Researcher: What is the target?

Modeller: A bacterial four-helix bundle protein, or possibly one domain of it.

Researcher: The target sequence is: MSKVTTHLDLDVYKKAFESAMLIFRLSKAFPKEETYSLTDQVRRSSRSVCANLAEAWRKRRYEAAFIAKPSDVEAEAAETQVWLEFAVKCEYMPKDEAANLYQSYHEVLRTVVGMINHPETWVLPGARA

The starting binder, a 74-residue miniprotein, is: MSEEEREIEEAERLLEEMAREPERFDEAAVGRILERVKELLRNASSADARARIRELLRRAYFVRGDFIEERRRR

Predicted structure:
């Protein structure tokens, strides 16, 4: 039995979750005036990456639904990277921490693009279009 | 030129205008472009188109971020 889709999904999910938790911790130091702006935006988008990855994994039984959800992950990961750039430019986050997070979301993006381009390796055997 | 290419070019032109002359637009206009670019991404016809659309999406979020920060500083 192949474990590729299950195991790889777990790794990309763990990376996204750890990144979201780090963003939560670092954003505690963001100024209070950002509570309902940058802080809210970056926390929301990073958590949505996790939620959409979990949904994509659950939908791998249905090829069409599986293909659609990785695009949503792609969009949320890109949004998170933009908010990290704002956090650095506003000097709310150390550059090295932001660079590590940015790279983490780049890896999530690369994995998700691979899912979109090669859905046959991720959809469960026996799934029907 | 395909409909997808036409839509990509129109979004690109509008986002450039928003960056250059932000006072002509409001946050709702940026939100509408964001939703159009996200739909383009979901329906991207090729890997090359997807990469272009993803860059547009980044540009749209940068523009929105500028509006959000301008509103906050106000």
């Amino acid at each position: 039995m192949s474990k590729v889709t299950t195991h790889l999904d777990l790794d990309v999910y763990k990376k996204a979750f750890e990144s979201a938790m780090l963003i939560f911790r670092l954003s505690k130091a963001f100024p209070k005036e950002e509570t309902y702006s940058l802080t809210d935006q970056v926390r929301r988008s990073s958590r949505s990456v996790c939620a959409n990855l979990a949904e994509a994994w659950r939908k791998r039984r249905y090829e069409a639904a599986f293909i659609a959800k990785p695009s949503d992950v792609e969009a949320e990961a890109a949004e998170t990277q933009v908010w990290l750039e704002f956090a650095v430019k506003c000097e709310y986050m150390p550059k090295d921490e932001a660079a590590n997070l940015y790279q983490s979301y780049h890896e999530v993006l690369r994995t998700v693009v691979g899912m979109i381009n090669h859905p046959e390796t991720w959809v469960l055997p026996g799934a029907r279009a | 030129m395909s409909e997808e290419e036409r839509e990509i070019e129109e979004a690109e032109r509008l986002l450039e205008e928003m960056a250059r002359e932000p006072e002509r637009f409001d946050e709702a206009a940026v939100g509408r472009i964001l939703e159009r670019v996200k739909e383009l991404l979901r329906n991207a016809s090729s890997a090359d188109a997807r990469a272009r659309i993803r860059e547009l999406l980044r540009r749209a979020y940068f523009v929105r971020g500028d509006f959000i920060e301008e509103r906050r500083r106000r």

Where does it sit?

Modeller: Its second and third helices lie against a largely helical site, where acidic target residues such as E34, E74 and E85 flank nonpolar A75, V82 and F86. All structures and outcomes here are computed, with each effect inferred by comparing predicted interfaces rather than measured. Each design is judged against the parent sequence, the best so far.

Researcher: Does R50Y, in the binder's third helix, weaken or strengthen binding?

Modeller: It is predicted to weaken it greatly. R50 forms a salt bridge with target E74 and rests against I116. Tyrosine cannot supply that charge, which may be why the variant has no reliable placement.

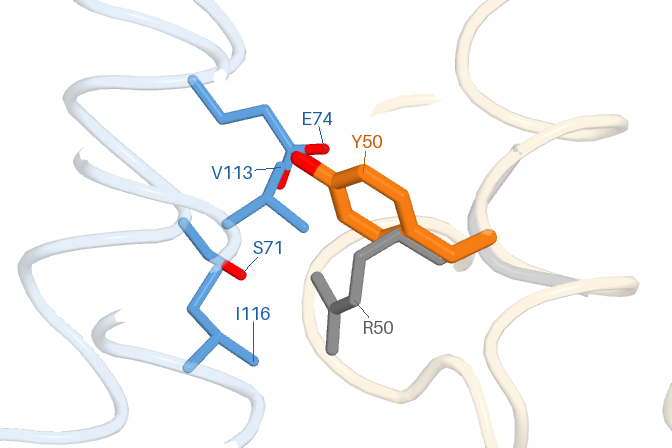
R50Y overlaid on the parent's pose near target E74 and I116, with the old side chain gray, the new one orange and target residues blue. These views use one predicted model apiece and draw its polar contacts as dashes; only those that persist from model to model count as bonds in the text.

Researcher: Is E69A better, worse or a tie?

Modeller: Worse, in the prediction. Binder E69 sits near the like-charged target E34, while alanine makes no lasting contact. Removing a repulsion would ordinarily help, so the contacts don't explain this.

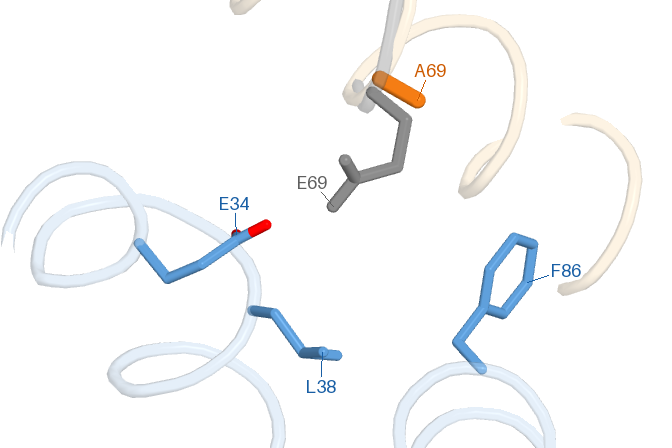
E69A with target E34, L38 and F86.

Researcher: How does R50Q change affinity?

Modeller: It probably lowers it, by the model. Glutamine hydrogen-bonds to target N117 but gives up the E74 salt bridge, and neighbouring contacts shift. As with tyrosine, the missing positive charge is a plausible cause.

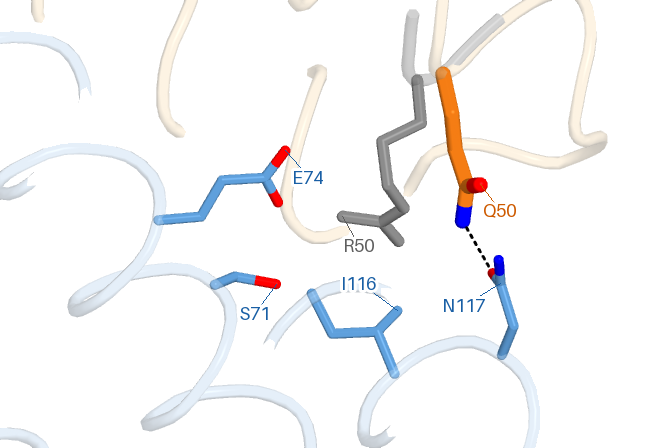
R50Q with target E74, I116 and N117.

Researcher: Does I68M weaken or strengthen binding?

Modeller: It strengthens predicted binding. Isoleucine lies against target S37 and Q41; methionine keeps these and also reaches W83. Its longer, flexible chain probably suits that aromatic ring. The swap enters the parent sequence.

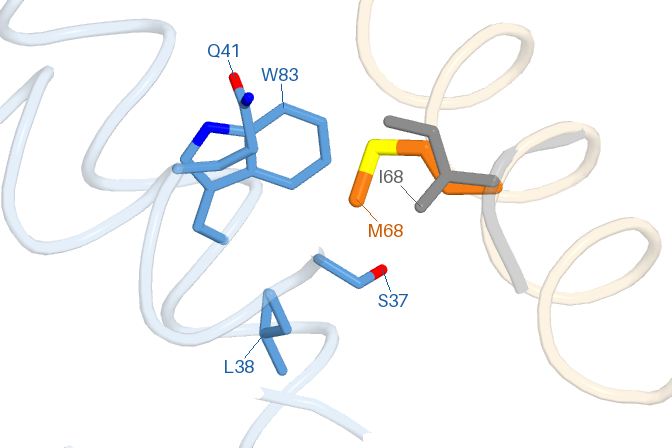
I68M with target S37, Q41 and W83.

Researcher: Better, worse or tie for R42F, Y61H, G65L and R72E together?

Modeller: Far worse, as computed, with no dependable pose. In the parent, R42 pairs with target D72, Y61 hydrogen-bonds to E79, G65 grazes W83 and F86, and R72 pairs with E33 and E34. Lost salt bridges, an acid facing acids and crowding by leucine could all contribute.

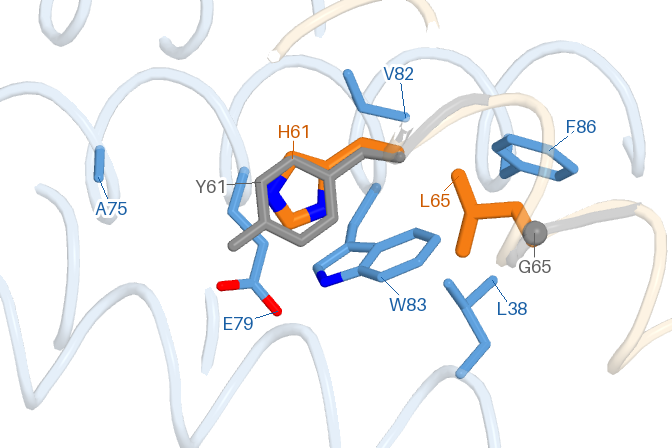
Y61H and G65L overlaid on the parent's pose near target E79, W83 and F86.

Researcher: What does F62H do to affinity?

Modeller: It is expected to raise it. Phenylalanine touches target V82, E85 and F86. Histidine loses F86 but adds a hydrogen bond to E85, suggesting that a polar ring suits this partly acidic spot. It is carried forward.

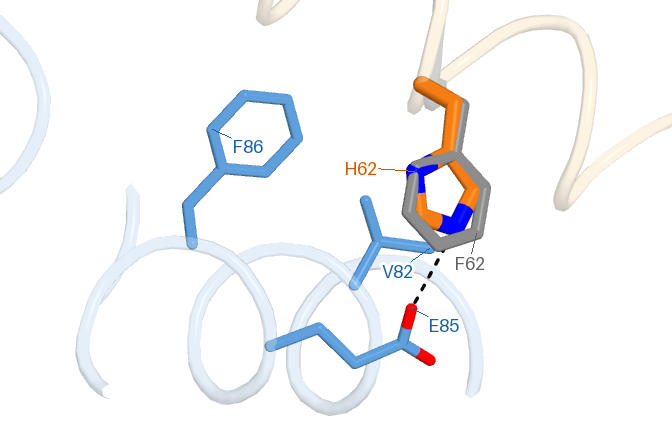
F62H with target V82, E85 and F86.

Researcher: Do H62R, G65A, E69S and R72I together weaken or strengthen binding?

Modeller: They weaken it sharply in the model, and the pose becomes uncertain. The set replaces the histidine bonded to target E85, removes the charge paired with E34, adds bulk near W83 and shortens binder residue 69. No single swap can be blamed.

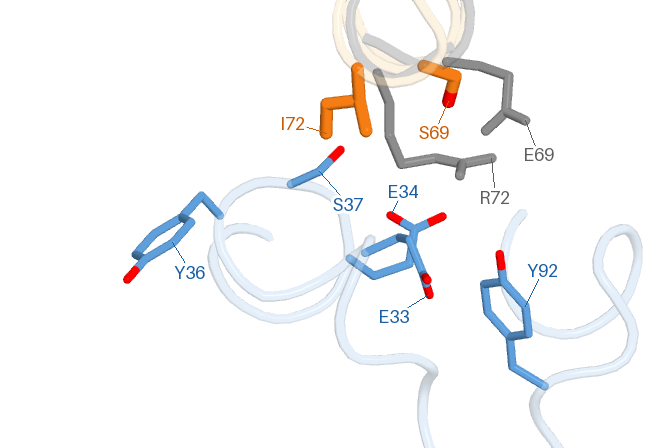
R72I and E69S overlaid on the parent's pose near target E33, E34 and S37.

Researcher: How would you tag L41F, in the second helix?

Modeller: Predicted worse. Leucine nestles against target E74 and A75. Phenylalanine adds S71, but binder R50 no longer lies snugly against E74, so the bulkier ring may disturb its neighbour.

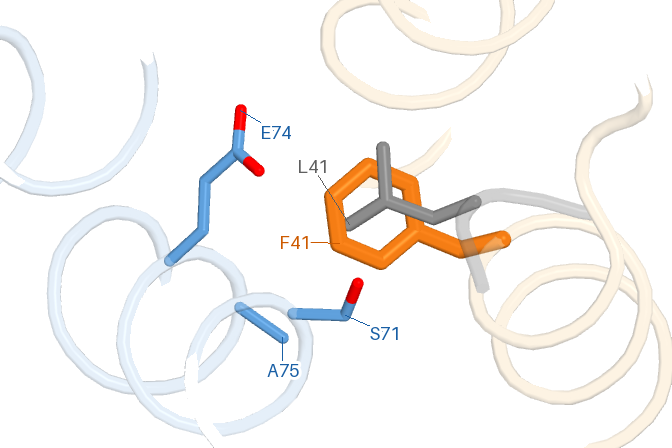
L41F with target S71, E74 and A75.

Researcher: How does R74Q, at the binder's tail, change affinity?

Modeller: It probably leaves predicted affinity unchanged. Neither side chain holds onto the target. Elsewhere, binder R50 gains a hydrogen bond to S71 and R58 a salt bridge with E85, without clear benefit. The parent sequence stays.

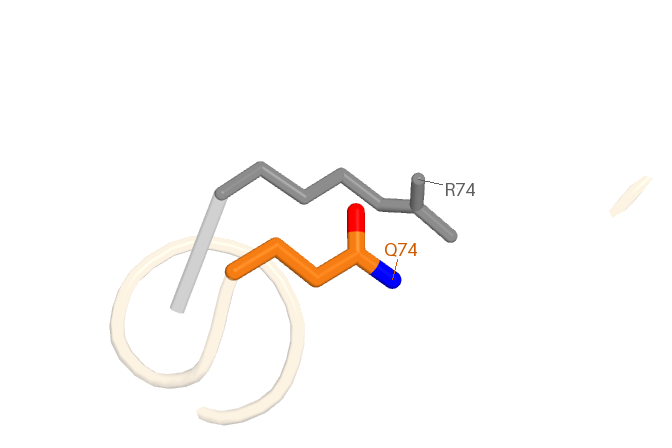
R74Q, with no target residue near enough to draw.

Researcher: Does L57D weaken or strengthen binding?

Modeller: It weakens modelled binding severely, leaving no trustworthy pose. L57 covers target A75. Aspartate would put a negative charge on a nonpolar patch surrounded by acids, which is likely costly.

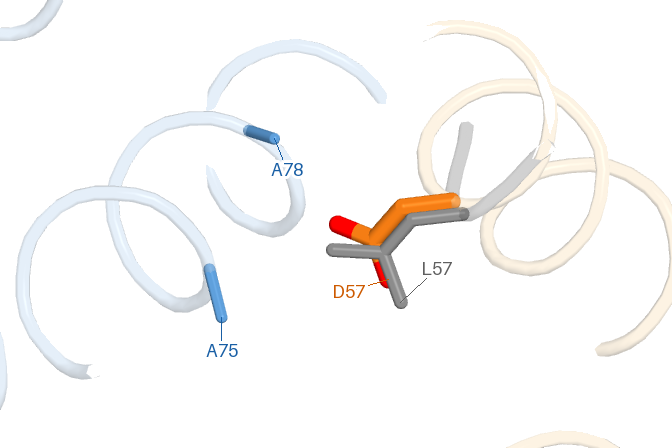
L57D overlaid on the parent's pose near target A75 and A78.

Researcher: Where does R64L fall: better, worse or tie?

Modeller: A predicted tie. Arginine sits near the like-charged target R44. Leucine removes that repulsion and touches W83, yet brings no clear gain, so it isn't kept.

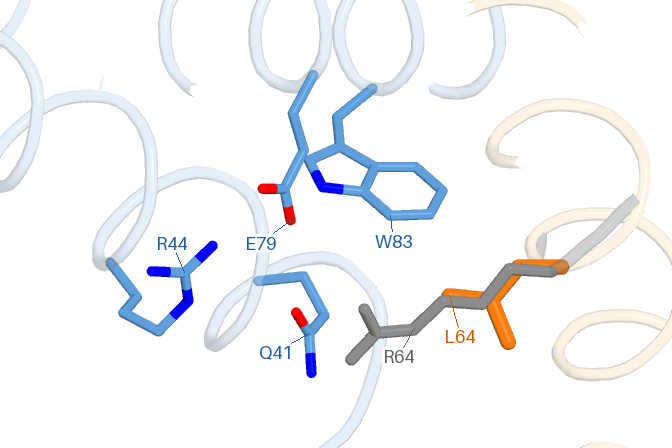
R64L with target R44, E79 and W83.

Researcher: What happens to affinity with Y61L?

Modeller: It is expected to stay about level. Leucine loses tyrosine's hydrogen bond to target E79 and its contact with W83, but still leans on E79 and V82. That packing seems to be enough. The parent keeps tyrosine.

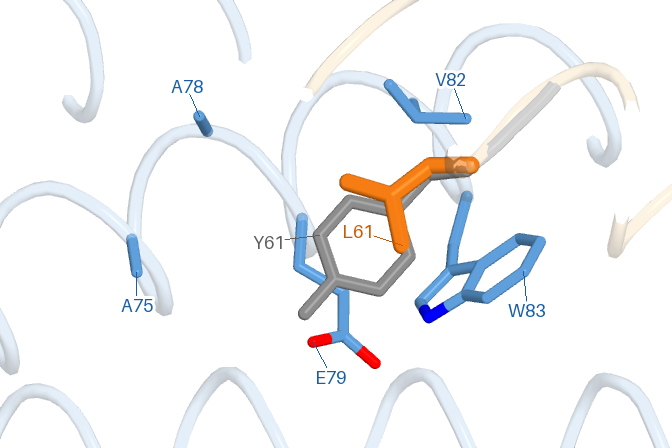
Y61L with target E79, V82 and W83.

Researcher: Do R42H, R58F, H62L and R64I together weaken or strengthen binding?

Modeller: Predicted binding weakens greatly, with no settled pose. In the parent, R42 pairs with target D72, R58 hydrogen-bonds to Q81 and H62 to E85, while R64 lies near R44. Stripping polar partners and positive charge from an acidic site may be responsible, though the effects can't be separated.

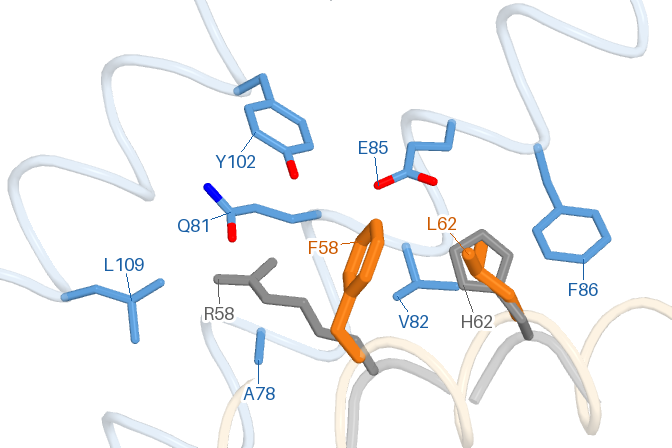
R58F and H62L overlaid on the parent's pose near target Q81, V82 and E85.

Researcher: Is R72H better, worse or a tie?

Modeller: The model gives a tie. Histidine stays against target E33 but loses the E34 salt bridge, while binder M68 picks up L38. That bridge appears dispensable, though the swap isn't adopted.

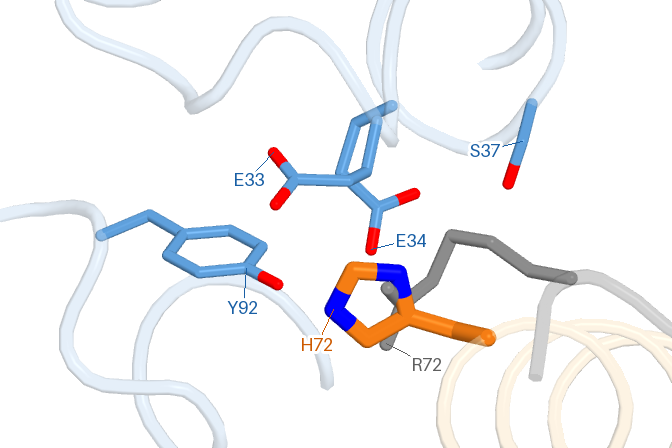
R72H with target E33 and E34.

Researcher: And how does R72K change affinity?

Modeller: Hardly at all, as predicted affinity goes. Lysine keeps the salt bridge with target E34 and lets go of E33. This position seems tolerant, and arginine stays.

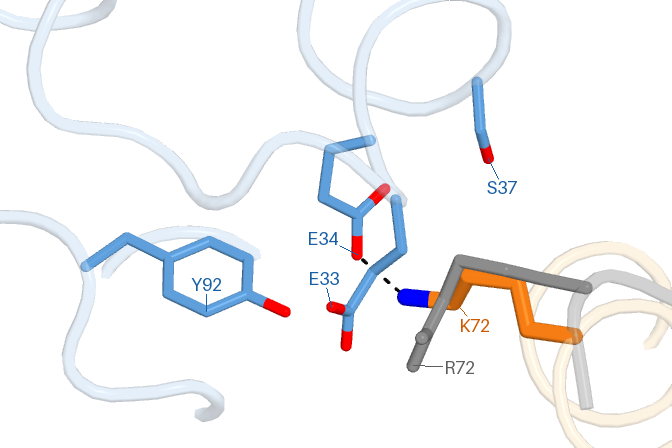
R72K with target E33 and E34.

Researcher: Do R54L, L57N, Y61L and R64I together weaken or strengthen binding?

Modeller: They are predicted to weaken it drastically, and no convincing pose emerges. R54 loses the charge that pairs with target E74, and polar asparagine replaces the leucine over A75. Y61L and a different nonpolar swap at 64 are each tolerated alone, so suspicion leans toward 54 and 57, without proof.

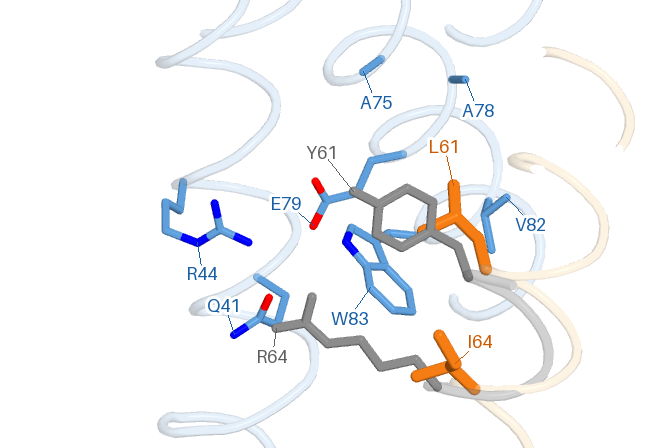
Y61L and R64I overlaid on the parent's pose near target R44, E79 and V82.

Researcher: Which tag fits R42K?

Modeller: A computed tie. Lysine preserves the salt bridge with target D72, so either positive side chain seems to serve. The parent sequence is unchanged.

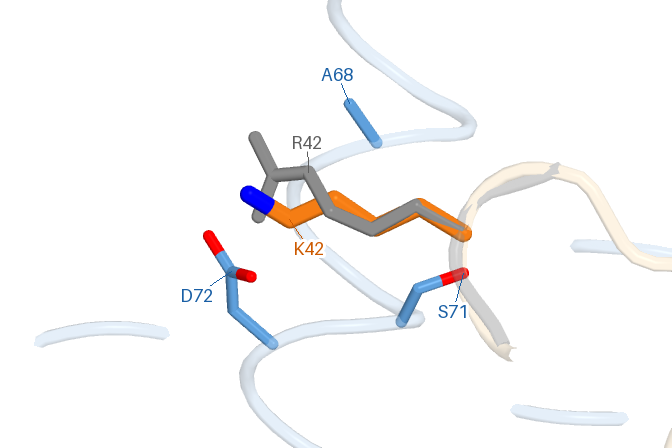
R42K with target S71 and D72.

Researcher: How do R54F, Y61F, D66N and E69Q together change affinity?

Modeller: They probably raise it, by the prediction, and all are kept. F54 gives up the salt bridge with target E74 but still touches E74 and L109, and adds A78. F61 stays against E79 and V82 without tyrosine's hydrogen bond, and binder R64 now pairs with E79. Q69 sheds the repulsion with E34 and meets F86, which residue 66 only brushes before and after. Binder L41, R50 and R58 lose some packing. Nonpolar coverage and less negative charge may both help, but no swap is isolated.

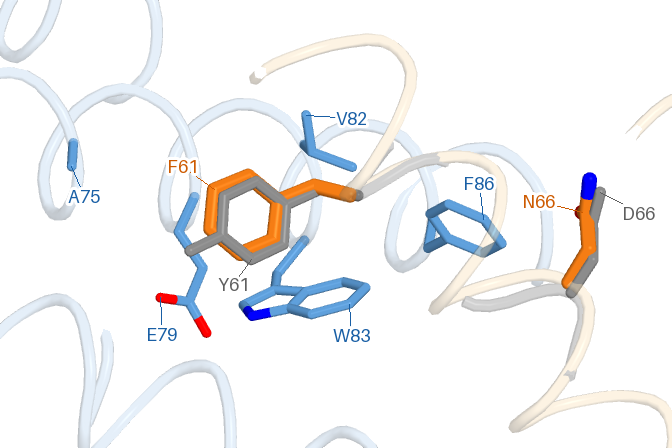
Y61F and D66N with target E79, V82 and F86.

Researcher: Which design is best overall?

Modeller: That last one, carrying R54F, Y61F, F62H, D66N, I68M and E69Q. It is predicted to bind far better than the start, with a confidently modelled interface.

Its sequence is: MSEEEREIEEAERLLEEMAREPERFDEAAVGRILERVKELLRNASSADARARIFELLRRAFHVRGNFMQERRRR

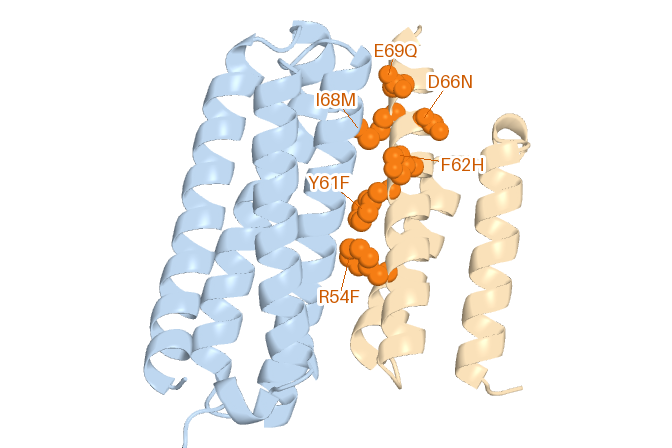
The final complex, with the target pale blue, the binder pale orange and side chains that differ from the start as orange spheres.

Researcher: What does this target want from a binder?

Modeller: The predictions favor a nonpolar centre bordered by partners for the target's acids. In the centre, binder L57 covers target A75, F54 lies over A78 and L109, and phenylalanine, tyrosine or leucine at 61 meets V82. Methionine at 68 reaches W83, and leucine suits 41 better than phenylalanine.

Around that, they favor arginine at 50 for target E74, arginine or lysine at 42 for D72, and histidine at 62 for E85. R58 also bonds to Q81, E85 and Y102, though it is never changed alone. Binder positions 64, 72 and 74 tolerate the single swaps tried. The predictions argue against an acid at 57, tyrosine or glutamine at 50, alanine at 69, and removing several partners of the target's acids at once.